The target was a YCII-related domain-containing protein from Actinomycetes. Its site was a largely helical surface, with small and hydrophobic side chains bordered by charged ones, and the binder was a nanobody. All structures and binding effects described here were computed, and none was measured.

Target sequence: MRFLVLLYEDERAWAGLDADGRAEVFRQHDAFSAAVAAHGCTIAGGEGLASVDAATTIRRHGDDVTVTDGPFAETAEQLGGFYLVDAPDLDVVSELVRLLPEYTIEIRPTIEV

Starting nanobody: EVQLVESGGGLVQPGGSLRLSCAASGRTISDFPLAWYRQAPGKGRELVAGILVSGRTNYADSVKGRFTISRDNAKNTLYLQMNSLRPEDTAVYYCAAFPLRSSGGGLRGSGSRIYWGQGTLVTVSS

Folding the sequences together gives this model.
């Protein structure tokens, strides 16, 4: 099964890290990736996202289109990155994501289209 | 903050058996995923078997049905039972730990790296 792993964070926490703190975050992501491979899973994809300041929101209601700068929801935690993970089930993914930094993590199975 | 020491390697004939041990200290092994890797001379390190905190196991195709990963939380020790050994199983075997983040550390917490043992040599030869 393929799972989308969405990583939400307060961007102020990232901005407050020095170089050593950021290197530690990257080591945690490396440990996660290695554990995924070690336990019968595969990372099919993933990316870190630019700041919400670089986001663009487009809303369409019939013929009306609204384009605004920024994310569609203004919350304390914003989407900062994602993984696509091939895994046997949600229980395996749920255990492995505990190796990641302290994000708010949403995991959703993908559908075949 | 996790220290891993492998033991139980040695010389064994084809078809024989060995049990490898990985004694952990510093932290309880029940708290994080564990794995065995191996490295043959002139080759890269490859996965042999993994075990999750839940107890779910995973095996490389080359060892499935012959090797068994397990742990004894009371002894804080990871095991690899190797049966029906073949010459191609000759390698240095390493245990690895994937510690979860320490609580209270935030983004700078300890335990965010992979910990490796020093390895134990297994030789399968006549």

Numbering was sequential along each chain and followed no antibody scheme. Initially, the binder's CDR2 lay against target H39, V92 and E95, while CDR3 reached from target A13 and L17 to A34, A35 and L99. Each mutant was made from the best design so far and compared with it, and its replacements were carried forward only where stated.

## L107→F and S112→R

For the mutant with L107→F and S112→R, both in CDR3, the interface was predicted to bind worse than that of the starting design. F107 kept the leucine's contacts with target A13 and L17 and added V25 and P101. R112 still touched target Q28 but lacked the serine's hydrogen bond to E24, a loss that may have outweighed the extra hydrophobic contact.

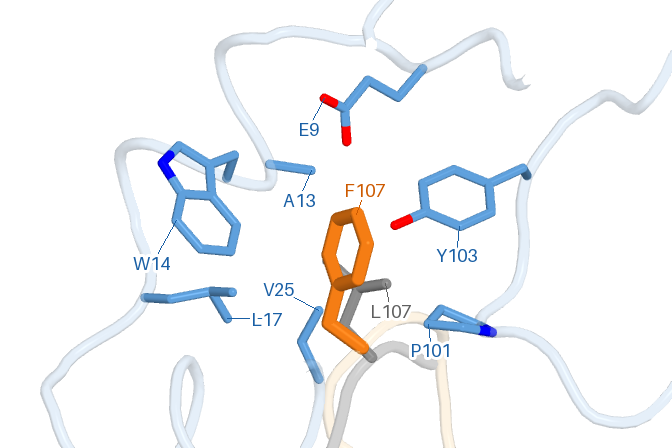
L107→F near target A13, L17, V25 and P101, with the old side chain gray, the new one orange and target residues blue. These views use one predicted model apiece and draw its polar contacts as dashes; the text counts only contacts that most of the models share.

## F98→V and L100→W

F98→V with L100→W appeared highly detrimental to predicted binding. In CDR3, F98 had covered target A34, A35, A38, H39 and L99, while L100 had rested against target R98 and L99. The mutant could not be placed reliably. Valine may have been too small to cover the alanine-rich patch, or tryptophan too bulky beside it.

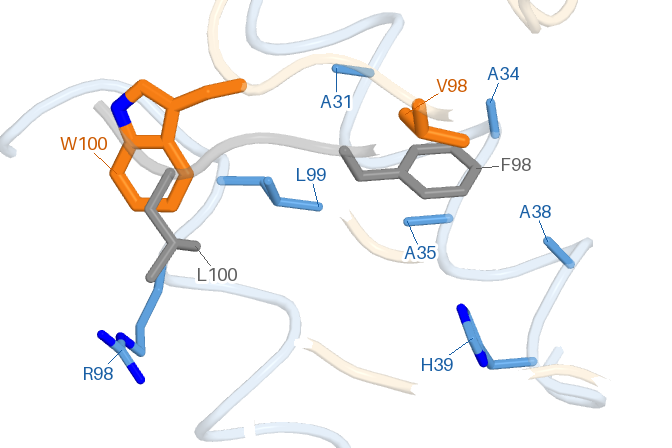
F98→V and L100→W beside target A34, A35, A38, H39, R98 and L99.

## L34→N and V53→Y

The pairing of L34→N in CDR1 with V53→Y in CDR2 was notable for severely impairing modelled binding. Binder L34 and V53 had made backbone hydrogen bonds to target H39 and E95, respectively, and no dependable pose remained. Such bonds need no particular side chain, so the replacements may instead have disturbed the shape of the loops.

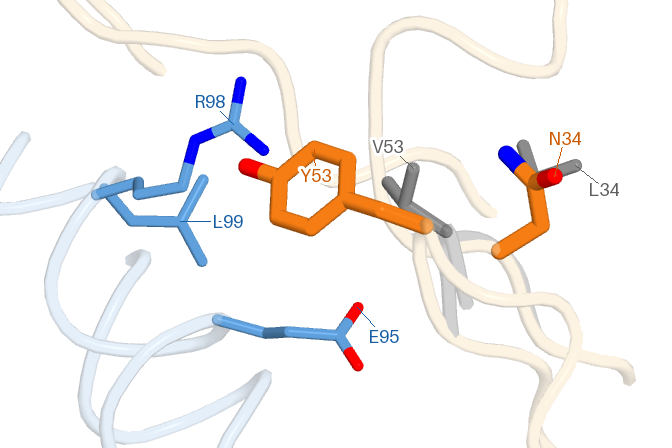
V53→Y and L34→N, shown with target E95, R98 and L99.

## L52→S and L100→E

With L52→S and L100→E, predicted affinity fell sharply relative to the starting design. L52 in CDR2 had nestled among target H39, V92 and E95, and binder L100 had met target R98 and L99. No convincing complex formed. Although glutamate could in principle pair with target R98, the hydrophobic surface of one or both leucines probably mattered more.

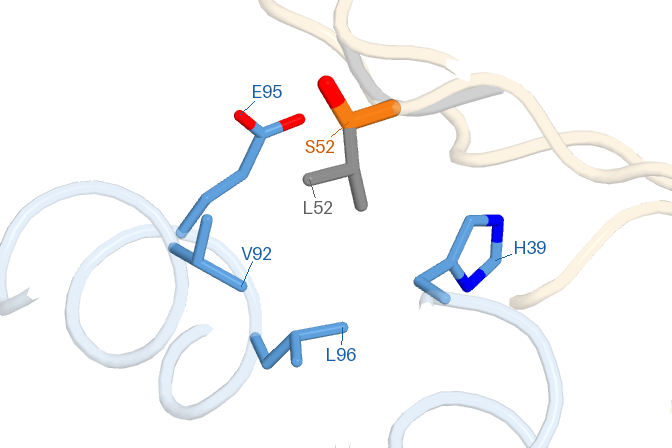
L52→S laid onto the earlier design's pose, among target H39, V92, E95 and L96.

## L34→V and R56→Y

Computed binding strength for the mutant with L34→V and R56→Y seemed about level with that of the starting design. V34 preserved the backbone hydrogen bond to target H39. In CDR2, Y56 gave up the salt bridge to target D89 but kept V92 and reached P88. Elsewhere, binder R113 gained a salt bridge to target E24, so the original bridge was either dispensable or compensated for.

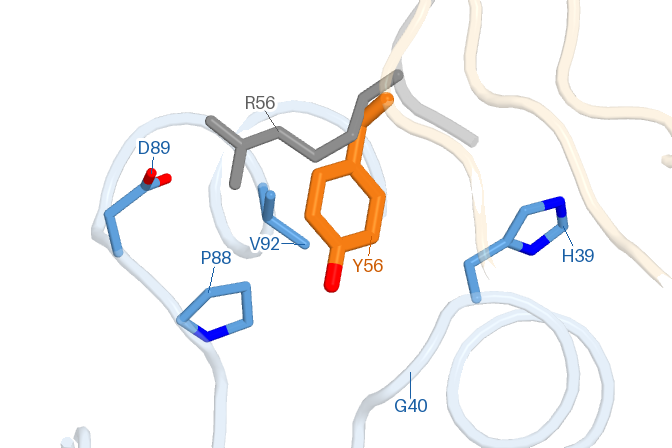
R56→Y beside target P88, D89 and V92.

## N58→S and R113→Y

For the mutant with N58→S and R113→Y, the interface was predicted to bind better. In CDR2, S58 kept the asparagine's hydrogen bond to the backbone of target A38 and added another to that of G40. In CDR3, R113 had lacked a steady partner, whereas Y113 lay against target R27. An aromatic ring plausibly suited this arginine better than another positive charge did, although either replacement could have produced the gain. Both were carried forward.

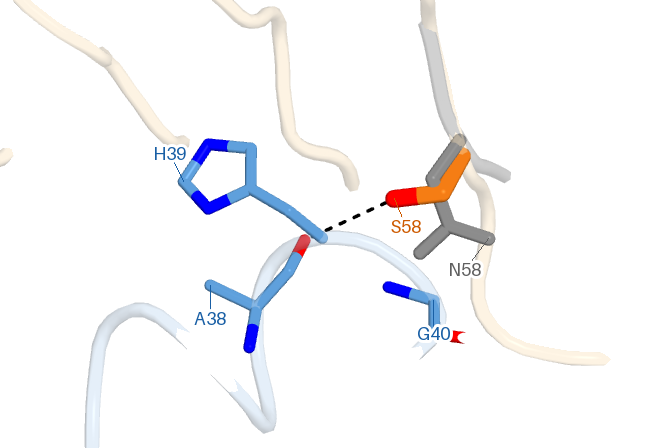
N58→S beside target A38, H39 and G40.

## S110→F and G111→V

In the models, S110→F with G111→V appeared strongly detrimental to binding. Binder S110 had hydrogen-bonded to the backbone of target E102, but both new CDR3 residues merely grazed target R27. Binder L107 also lost target A13, W14 and Y103, suggesting that larger side chains had rearranged this flexible stretch.

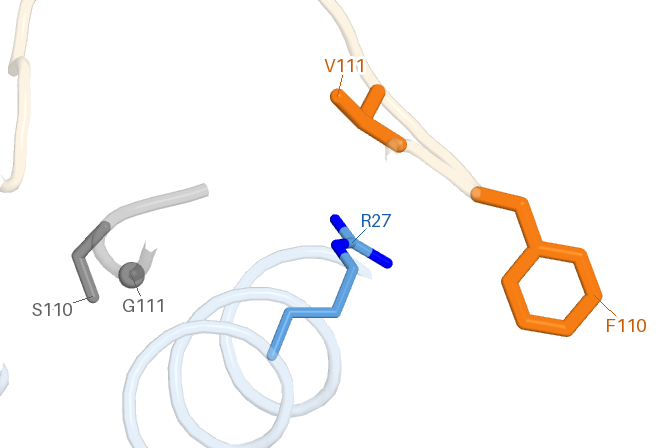
S110→F and G111→V near target R27, with the old binder laid onto the new pose.

## I51→V and G109→T

I51→V with G109→T was of interest because it impaired predicted binding. V51 in CDR2 retained the backbone hydrogen bond to target H39. In CDR3, position 109 exchanged a faint contact with target Q28 for one with E24, which binder R108 no longer touched. These small shifts did not clearly explain the decline.

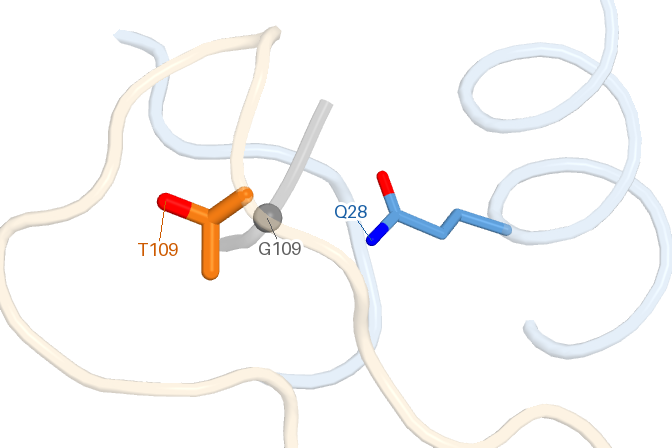
G109→T near target Q28.

## G105→Q and S110→F

With G105→Q and S110→F, computed affinity fell relative to the best design so far. Binder Q105 gained a backbone hydrogen bond to target E102, while F110 lost the serine's bond to that residue and only brushed target E24. Binder R108 also left target G21 and E24. The phenylalanine again found little to rest on, which suggested a poor fit for a ring in this part of CDR3.

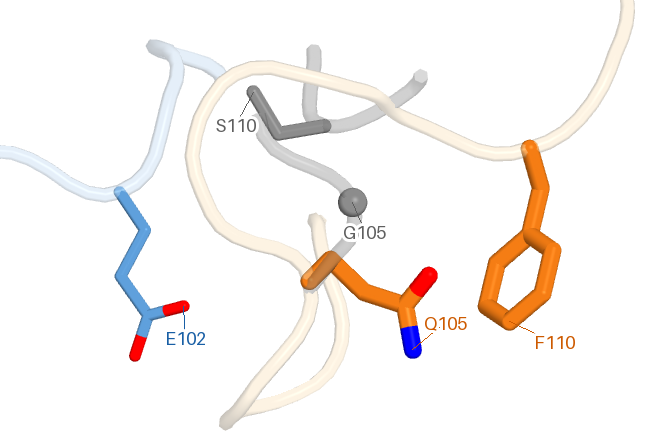
S110→F and G105→Q near target E102, with the old binder laid onto the new pose.

## F98→K and L107→E

Predicted binding strength with F98→K and L107→E seemed far lower than for the best design so far. Binder F98 had covered the patch around target A35, and L107 had met target A13, W14, L17 and Y103. The mutant had no trustworthy pose, probably because charged groups are costly to bury against such largely nonpolar surfaces.

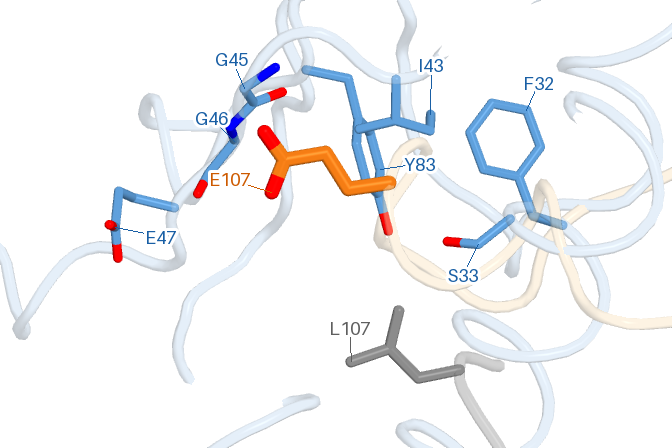
L107→E laid onto the earlier design's pose, with target F32, I43, E47 and Y83.

## S58→F and P99→L

For the mutant with S58→F and P99→L, the modelled interface bound better. F58 gave up the serine's hydrogen bonds and lay against target H39 and G40, where the absence of a glycine side chain may have left room for a flat ring. Binder L99, like the proline before it, scarcely touched target L99. Binder F98 regained target A38, while L107 lost target A13, W14 and Y103, so removing the proline may have let CDR3 settle differently. Neither replacement could be credited alone, and both were carried forward.

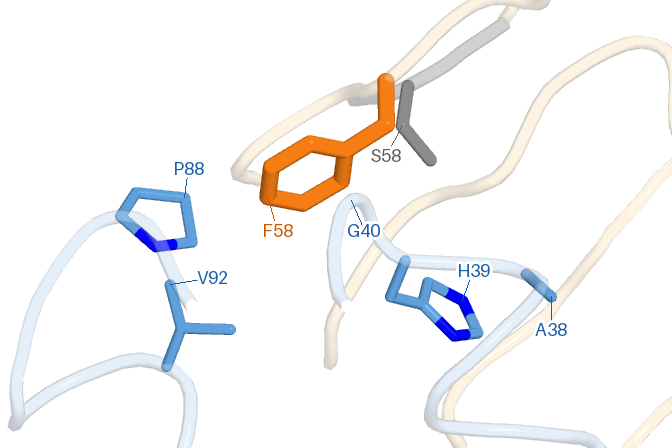
S58→F beside target A38, H39, G40, P88 and V92.

## S110→Y and S112→Y

S110→Y with S112→Y appeared very damaging to computed binding. In the best design so far, binder S110 made a backbone hydrogen bond to target Q28, and S112 bonded to the backbone of target L99. Both bonds disappeared, with Y110 meeting target D20 and Y112 hardly reaching target R27. The rings were presumably too large to sit where the serines had.

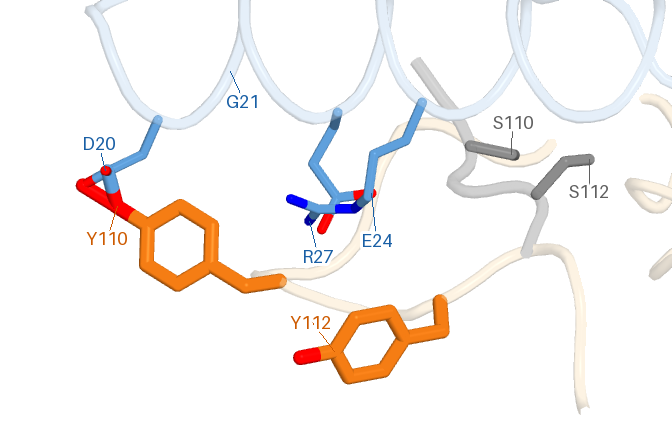
S110→Y and S112→Y near target D20, G21, E24 and R27, with the old binder laid onto the new pose.

## L52→D and F98→M

L52→D with F98→M merited attention because it greatly impaired predicted binding. Binder L52 had fitted among target H39, V92, E95 and L96, and F98 had also touched H39. The mutant's position on the target was unresolved. Aspartate would have put a negative charge beside target E95 in a partly hydrophobic site, while methionine lacked the broad face of the ring it replaced.

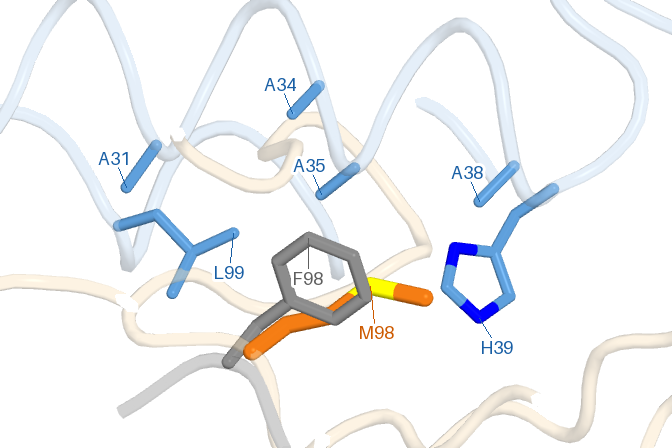
F98→M laid onto the earlier design's pose, with target A34, A35, A38, H39 and L99.

## L52→Y and F98→L

With L52→Y and F98→L, expected affinity dropped steeply relative to the best design so far. No reliable pose replaced the original packing around target H39. Both new side chains offered ample nonpolar surface, so shape as well as hydrophobicity seemed to matter at one or both positions.

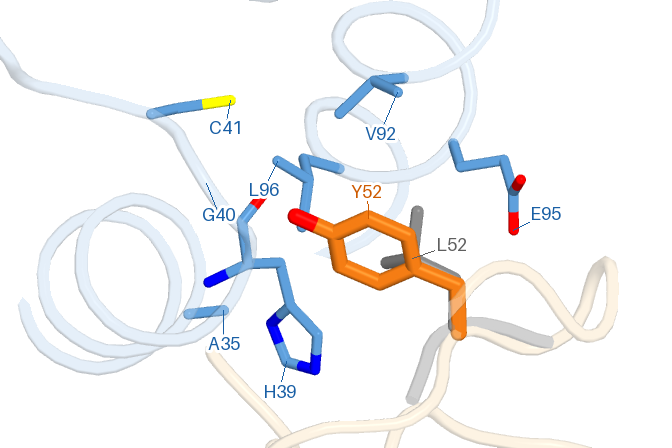
L52→Y laid onto the earlier design's pose, among target H39, V92, E95 and L96.

## V53→Y and F98→M

Modelled binding strength with V53→Y and F98→M seemed much lower than for the best design so far. Y53 kept the backbone hydrogen bond to target E95 and leaned against E95 and R98. M98 held target A35, A38 and H39 but lost A34 and L99, and binder L100 lost target R98. Thinner coverage of the hydrophobic patch was a plausible cause, although V53→Y had also featured in an earlier large loss.

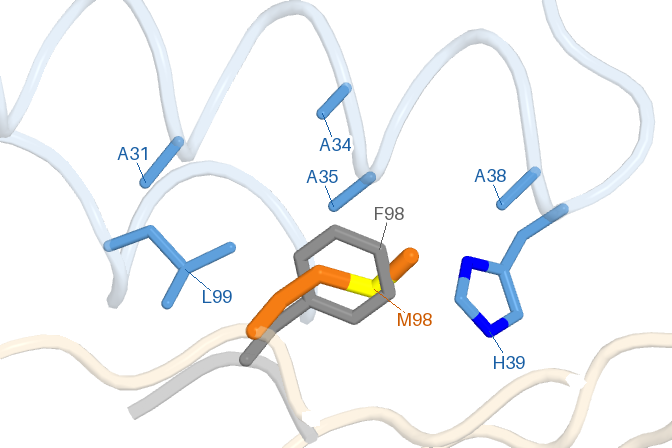
F98→M beside target A34, A35, A38, H39 and L99.

## L52→F and V53→A

For the mutant with L52→F and V53→A, the interface was predicted to bind far worse. These CDR2 neighbours had supplied packing around target V92 and L96 and a backbone hydrogen bond to E95. Even with binder F98 intact, no credible complex emerged. The ring may have crowded the leucine's site, or alanine may have supported the loop less well.

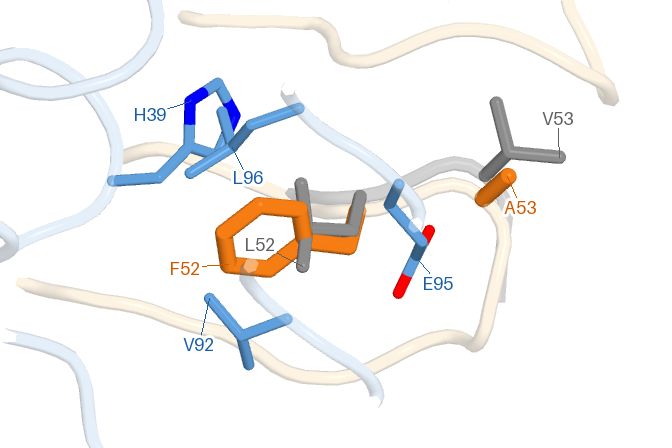
L52→F and V53→A beside target H39, V92, E95 and L96.

## L34→Q and Y113→D

L34→Q with Y113→D appeared detrimental to predicted binding. Q34 maintained the backbone hydrogen bond to target H39. Binder Y113 had hydrogen-bonded to target E24 and rested on R27, whereas D113 made only glancing contact with target R27 and A31. Aspartate was probably too short to fill the tyrosine's role and may have been repelled by E24.

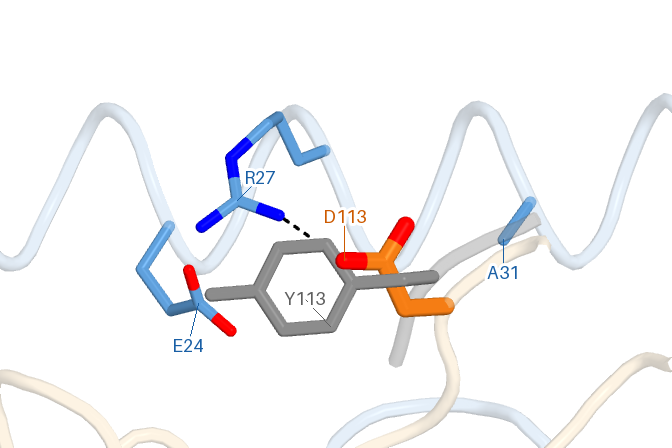
Y113→D beside target E24, R27 and A31.

## G50→A and I114→E

G50→A with I114→E was instructive in that it severely weakened computed binding. G50 in CDR2 had lightly touched target A38 and H39, and I114 in CDR3 had covered target A31. The mutant could not be positioned with confidence. An added methyl group may have crowded the interface, or glutamate may have been a poor partner for the nonpolar A31.

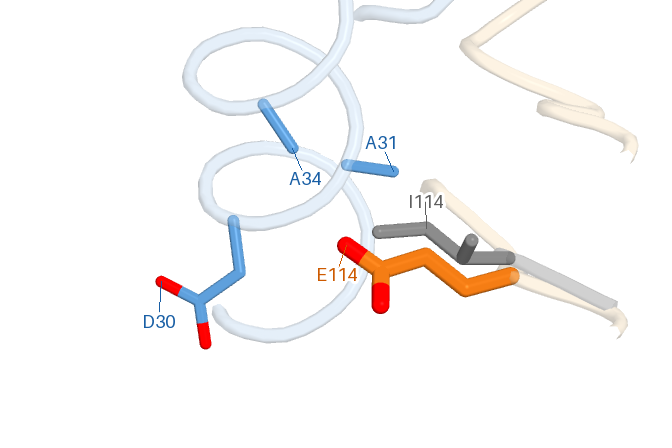
I114→E laid onto the earlier design's pose, near target D30, A31 and A34.

## The resulting design

The best design overall was the mutant with S58→F and P99→L, which differed from the start by N58→F, P99→L and R113→Y. It was predicted to bind far better than the starting nanobody, and its interface was modelled with confidence.

Final sequence: EVQLVESGGGLVQPGGSLRLSCAASGRTISDFPLAWYRQAPGKGRELVAGILVSGRTFYADSVKGRFTISRDNAKNTLYLQMNSLRPEDTAVYYCAAFLLRSSGGGLRGSGSYIYWGQGTLVTVSS

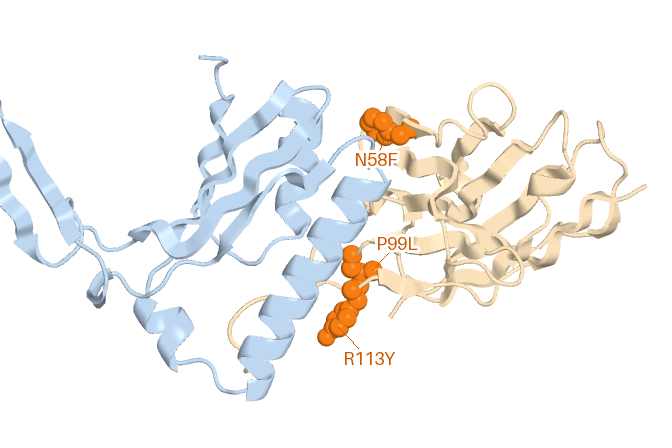
The whole final complex, with the target pale blue, the binder pale orange and side chains that differ from the start as orange spheres.

Because replacements came in pairs, preferences at single positions remained inferences. The predictions favored a hydrophobic centre around target H39, with binder F98 covering the adjacent alanines and binder L52 fitting against target V92 and L96. Every mutant that altered either position fared far worse. Binder positions 34, 51, 53 and 54 supported this centre with backbone hydrogen bonds to target H39 and E95, and binder L47, L100 and I114 added nonpolar contact. The salt bridge from binder R56 seemed replaceable.

Around the centre, the predictions favored binder F58 against target H39 and G40, accompanied by leucine at binder position 99, and binder Y113 beside target E24 and R27. They also favored keeping glycine and serine across binder positions 109 to 112. They disfavored larger side chains in that stretch, charges in place of the hydrophobic contacts, and changes of size or shape at binder positions 52 and 98.